# A minibinder for a helix and loop of an Mrr domain protein

The binder covers one face of a target helix and the loops near it, where small glycines lie among arginine, histidine and hydrophobic side chains. The target is a restriction endonuclease type IV Mrr domain-containing protein, and the 91-residue minibinder meets it with two helices.

Target sequence: MRNSSESKEHAELINMMVRHFIGQGARNVRADISGVTTPDVIHGTKQDHVPDLTVDKNGTRIILEAETSSTISDSHTASQWSLFSDAAQKAGGEFHVVVPKGYRGEAQQRATALAIKVHTIWTLS

Starting binder: NLLEKLKFNLNIIIYIYDQLKELEKKVGNKDDLSKEDKASITDWMNLFIDTFGSGASGLFEAALKSAKGRRELKAYVKRLIKKYRALIAAN

Modelled complex:
Amino acid sequence: MRNSSESKEHAELINMMVRHFIGQGARNVRADISGVTTPDVIHGTKQDHVPDLTVDKNGTRIILEAETSSTISDSHTASQWSLFSDAAQKAGGEFHVVVPKGYRGEAQQRATALAIKVHTIWTLS
Amino acid sequence: NLLEKLKFNLNIIIYIYDQLKELEKKVGNKDDLSKEDKASITDWMNLFIDTFGSGASGLFEAALKSAKGRRELKAYVKRLIKKYRALIAAN
């Protein structure tokens, strides 16, 4: 549920992380960006989700989701984060989140409330 | 530090070079590109600009227009890769 301003914010977060991981030498970058290979579906018991970004970095699978200032508390986000955190753990990989500046605390509180592990919470600088 | 920045920049241009090679395999000498392939070049241009500034934007614009432009961009990026590898080796 994103208006055009939120869609731009969401896309900016993904683009920032794509550049970051490419610059760090990551491979197999897939992202929800026009002209980039879409990440694979991750199958859940209740619902399937497609992550915003996946990469392989130093042999580690990273699944990453971007949240806007208004979506961190959504029930859809809870479903996504729970699935992606579980999938990352089972694969020996990492689940990461990126949020706008100032929202790291809210994202950490959400991860704690959901009782899930988020390896790294990134913010827009 | 300077070495980390050089390696970061090198990884960006290696990625762009590899993407240009894959696009060349896909489209050959065809001048006109699909909307999706144009979007890819635009993404690579923005990635380049975010890393190096806008000085080479004209090369990306030429790549949108023709196979010759794409070959010229690829050659430029290859030269830049060689430059960054030499700078890294010197440090």

At the start, binder helix 1 sets F8, N11, I12 and Y15 against the patch around target I22 and G23. Binder helix 2 reaches target G35 through S40, and target R19 through L47, D50 and T51. Below, residues belong to the binder unless marked as the target's.

All structures and binding outcomes here come from computation, not measurement. Each trial edits the running best, initially the starting binder.

## Helix 1 and the target helix

Q: What do F8->E in helix 1, D50->E in helix 2 and G55->E in a loop do together?

A: Predicted affinity is far lower. F8 originally lies against target R19, H20 and G23, while D50's backbone hydrogen-bonds to target R19 and G55 makes no lasting contact. The variant cannot be placed reliably. Trading an aromatic ring for a charge is a plausible cause, but the edits cannot be separated.

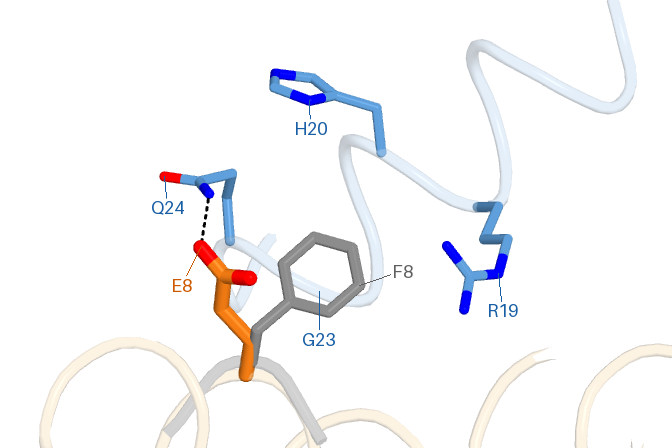
F8->E beside target R19, H20, G23 and Q24, with the old side chain gray, the new one orange and target residues blue. The close-ups each come from a single predicted structure, whose polar contacts are dashed; the description keeps to bonds found in a majority of the models.

Q: How does I12->V in helix 1 fare?

A: It is computed to be strongly unfavorable. I12 rests on target I22 and G23, and with valine the binding arrangement becomes uncertain. Valine is just one carbon smaller, suggesting that isoleucine's reach matters here.

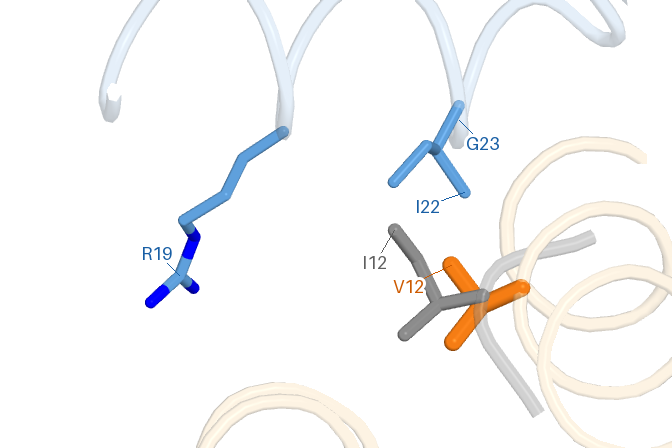
I12->V near target R19, I22 and G23.

Q: What follows from N11->D in helix 1?

A: It is expected to reduce affinity greatly. N11 touches target G23 and hydrogen-bonds to its backbone, whereas the variant has no dependable placement. Aspartate keeps the shape but adds a charge and lacks the amide's hydrogen-bond donor, which may explain the loss.

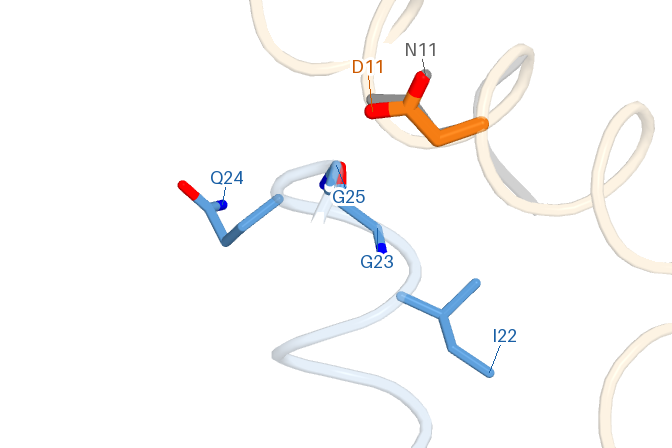
N11->D, overlaid on the earlier pose, with target I22, G23, Q24 and G25.

Q: What about Y15->F in helix 1 with S40->L in helix 2?

A: The pair is inferior by the score. Y15 contacts target I22, and F15 adds target V29 and V36. L40 replaces serine's hydrogen bond to the target G35 backbone with packing against target G35 and V36. The binder shifts, bringing I14 and D18 to target R27 while F8 loses its contacts, a cost that may outweigh the gains.

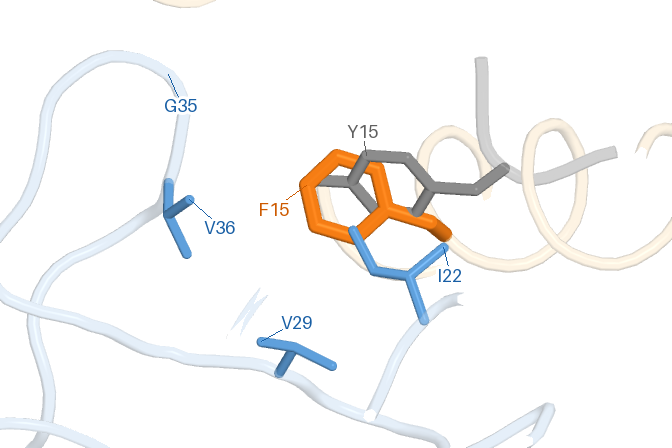
Y15->F with target I22, V29, G35 and V36.

## The edges of the interface

Q: How do L2->I, N9->Q and I13->L, all in helix 1, affect the design?

A: Predicted affinity is much lower. None of the original residues holds a steady contact with the target, yet the variant has no trustworthy pose. The contacts do not explain this.

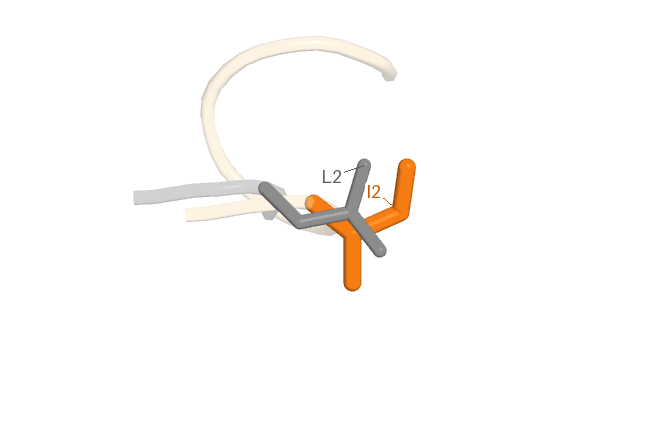
L2->I, with no target residue near enough to draw.

Q: What comes of K7->L in helix 1 and S54->P in a loop?

A: The pair is computed to be favorable and enters the running best. Position 7 only grazes target G23 before and after, and position 54 stays without steady contact. Elsewhere, A39, S40 and D50 gain packing against target S34, G35 and R19, respectively. The benefit may be indirect, perhaps through a steadier helix or stiffer loop.

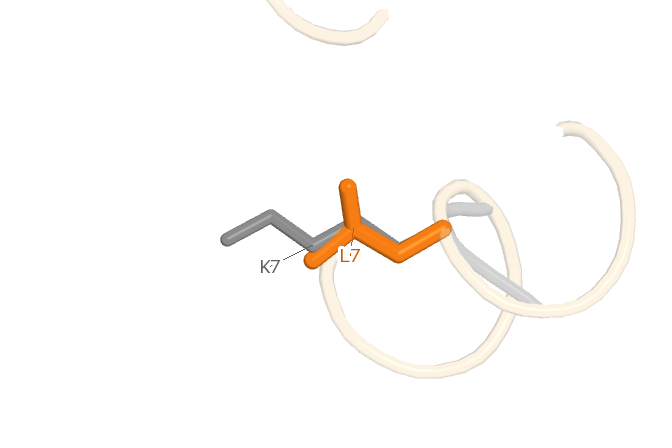
K7->L, with no target residue within drawing range.

Q: What happens with K26->R in helix 1, plus E36->Q and S40->A in helix 2?

A: Predicted affinity is higher, and all three edits carry forward. E36 and S40 both give up hydrogen bonds to the target G35 backbone. Q36 brushes target G35 and V36, A40 stays against target G35, and position 26 has no lasting contact either way. Those bonds seem dispensable, perhaps because the polar groups must shed water to form them.

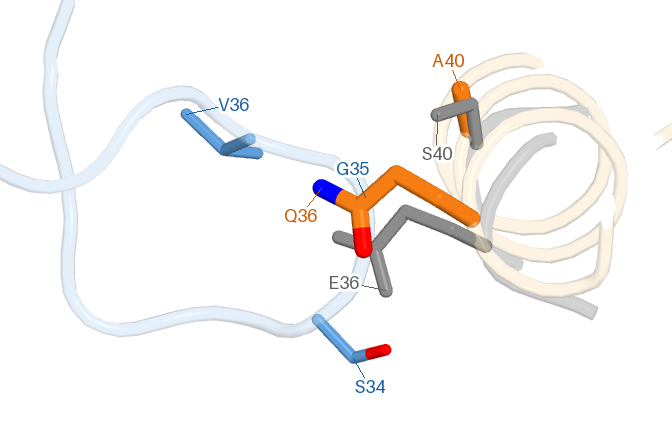
E36->Q and S40->A beside target S34, G35 and V36.

## Across both binder helices

Q: How do N11->F in helix 1 and D50->Y in helix 2 compare with the running best?

A: They are far inferior by the score. N11 fits against target G23 and G25, and D50 against target R19, but the variant finds no reliable arrangement. Phenylalanine cannot supply N11's hydrogen bond, and either ring may crowd the interface.

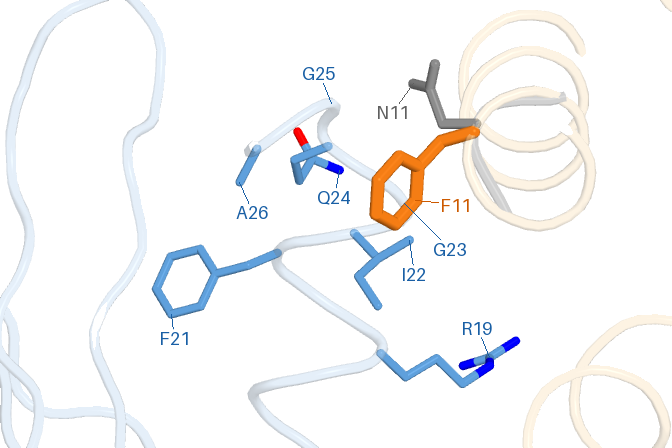
N11->F, overlaid on the earlier pose, near target I22, G23, Q24 and G25.

Q: What results from F8->Y and N11->A in helix 1, with A39->Y in helix 2?

A: The combination is expected to reduce affinity sharply. It alters F8's ring, removes the amide bonded to target G23 and enlarges the residue touching target S34. The new pose is uncertain. Losing the amide fits the earlier N11 results, though any of these edits could contribute.

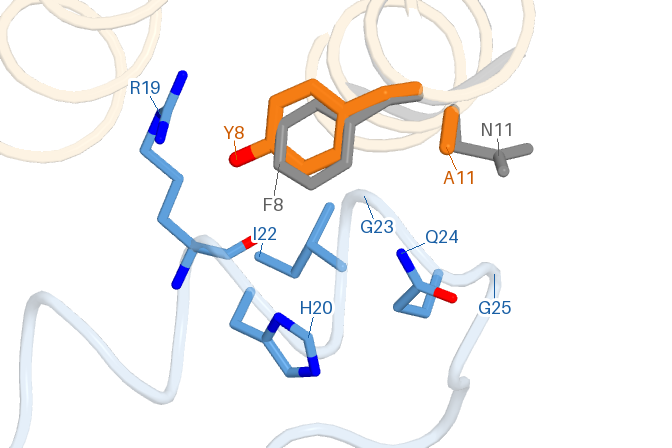
F8->Y and N11->A, overlaid on the earlier pose, with target R19, H20, G23 and G25.

Q: What is the effect of L7->Q in helix 1, with Q36->S and A39->N in helix 2?

A: It is computed to be highly unfavorable. Q7 still skims target G23, S36 lightly touches only target G35, and N39 retains target S34. N11 loses its contact with target G25. These modest changes do not readily explain so large a drop.

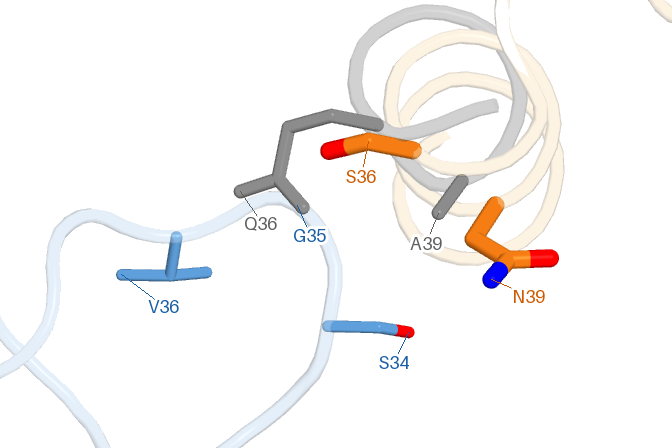
A39->N and Q36->S with target S34, G35 and V36.

Q: How does the design respond to F8->M and I12->V in helix 1?

A: Predicted affinity is far lower. F8 and I12 both meet target G23, and their replacements leave the binder without a clear placement. Since I12->V alone causes a large drop in the starting design, this says little about methionine.

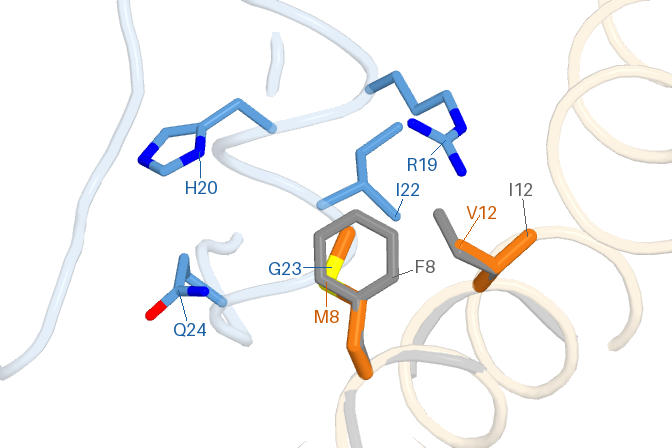
F8->M and I12->V, overlaid on the earlier pose, with target R19, H20, I22 and G23.

## Helix 2 and the target loop

Q: What does D43->L in helix 2 do?

A: It is expected to enhance affinity and joins the running best. Aspartate only skirts target I33 through V36, whereas leucine settles against target V36. This isolated edit suggests that a nonpolar side chain suits the valine better than a charged one.

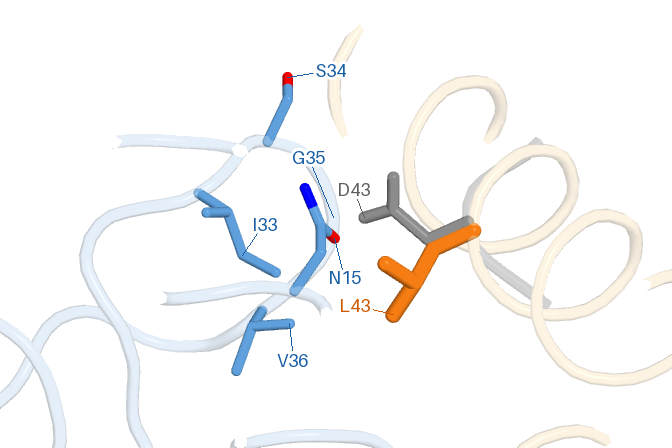
D43->L with target N15 and I33 through V36.

Q: What about L43->F with T51->A, both in helix 2?

A: Predicted affinity is about the same, so neither edit is kept. F43 retains target V36 and adds target V18, I22 and I33. However, the hydrogen bonds from T51 and the D50 backbone to target R19 disappear, and A39 leaves target S34. Gains and losses may cancel.

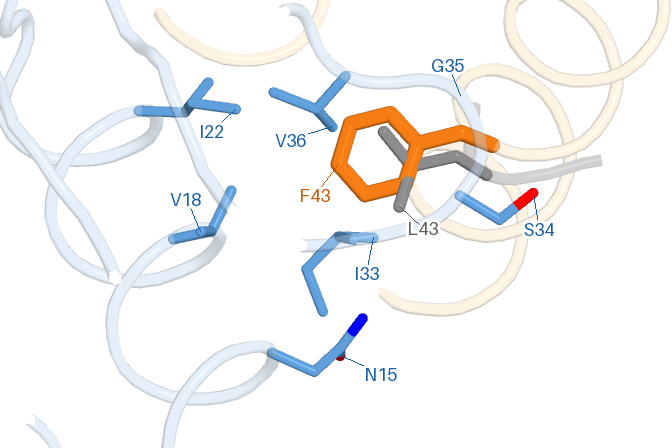
L43->F with target V18, I22, I33 and V36.

Q: How do Y15->R in helix 1 and L43->M in helix 2 fare?

A: They are computed to be very unfavorable. Y15 and L43 cover the nonpolar target I22 and V36, respectively, and the variant's position is unresolved. A charge beside isoleucine or a more flexible chain beside valine could be responsible.

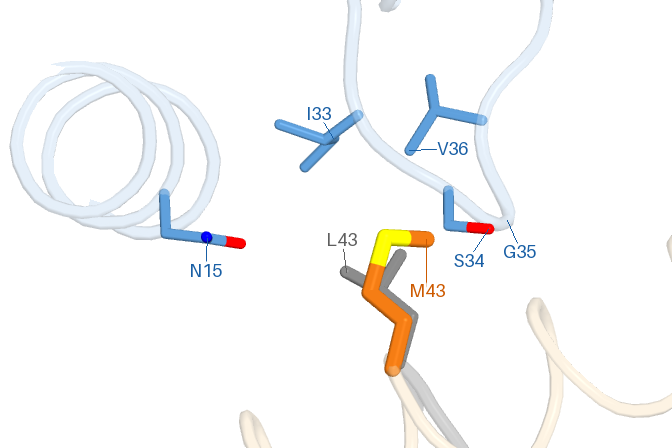
L43->M, overlaid on the earlier pose, with target N15 and I33 through V36.

## Binder position 8 and its surroundings

Q: What follows from F8->W in helix 1?

A: It is roughly equal by the score, and F8 stays. Tryptophan keeps target R19, H20 and G23 and adds target Q24. D50 gains a salt bridge to target R19, but T51 loses its hydrogen bond there and L43 leaves target V36. The larger ring appears tolerated, without net benefit.

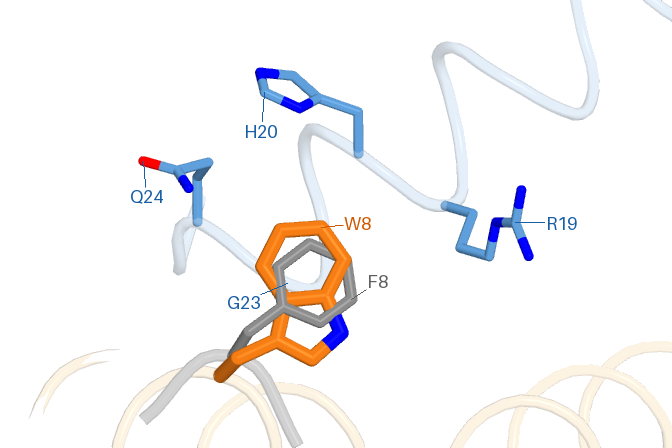
F8->W with target R19, H20, G23 and Q24.

Q: What do F8->L and Y15->E in helix 1 produce?

A: Predicted affinity is much lower. The binder shifts, and L8 touches only target Q24. E15 keeps target I22 and gains a salt bridge to target R27 and hydrogen bonds to the backbone of target N28 and V29. Meanwhile, N11 loses target G23 and A39 loses target S34. The new polar contacts apparently cannot replace the original fit.

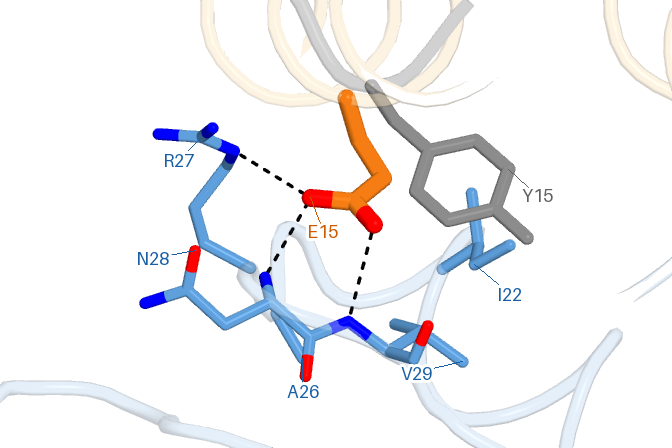
Y15->E, with the old binder overlaid on the new pose, near target I22, R27, N28 and V29.

Q: How does F8->H in helix 1 compare?

A: It is expected to reduce affinity and is not kept. Histidine retains target G23 but loses target R19 and H20. D50 trades its backbone hydrogen bond to target R19 for a salt bridge, and T51's bond disappears. The smaller, more polar ring probably covers this patch less well.

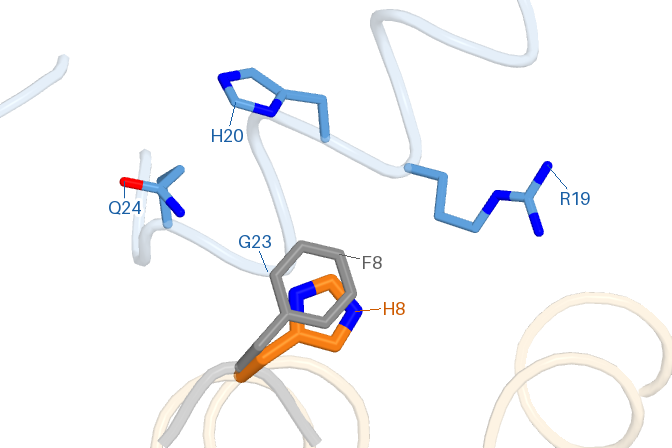
F8->H with target R19, H20, G23 and Q24.

## The whole interface

The overall best carries K7->L, K26->R, E36->Q, S40->A, D43->L and S54->P. Its predicted affinity is far higher than the starting binder's, and its interface is modelled with confidence.

Final binder: NLLEKLLFNLNIIIYIYDQLKELEKRVGNKDDLSKQDKAAITLWMNLFIDTFGPGASGLFEAALKSAKGRRELKAYVKRLIKKYRALIAAN

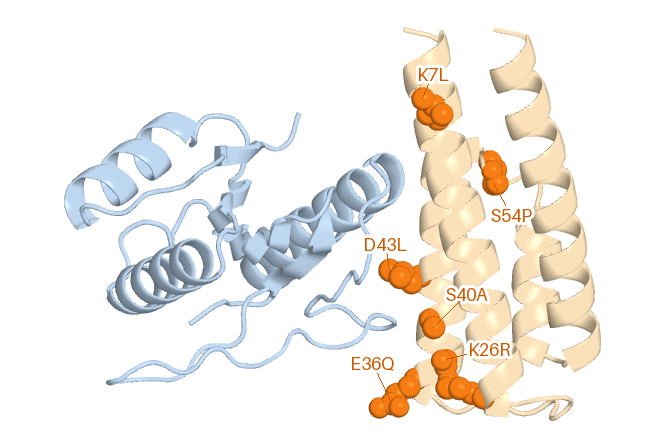
The final complex, with the target pale blue, the binder pale orange and side chains that differ from the start as orange spheres.

Against the target helix, the predictions favor a large aromatic ring at binder position 8, either phenylalanine or tryptophan, and an asparagine at 11 that bonds to the target G23 backbone. I12 and Y15 cover target I22, while L47, D50 and T51 gather around target R19. Along the target loop, they favor a hydrophobic residue such as leucine at 43, with less direct support for small alanines at 39 and 40.

They disfavor shortening I12, replacing the N11 amide, putting histidine at 8, and gaining contacts near target R27 at the expense of those around target G23.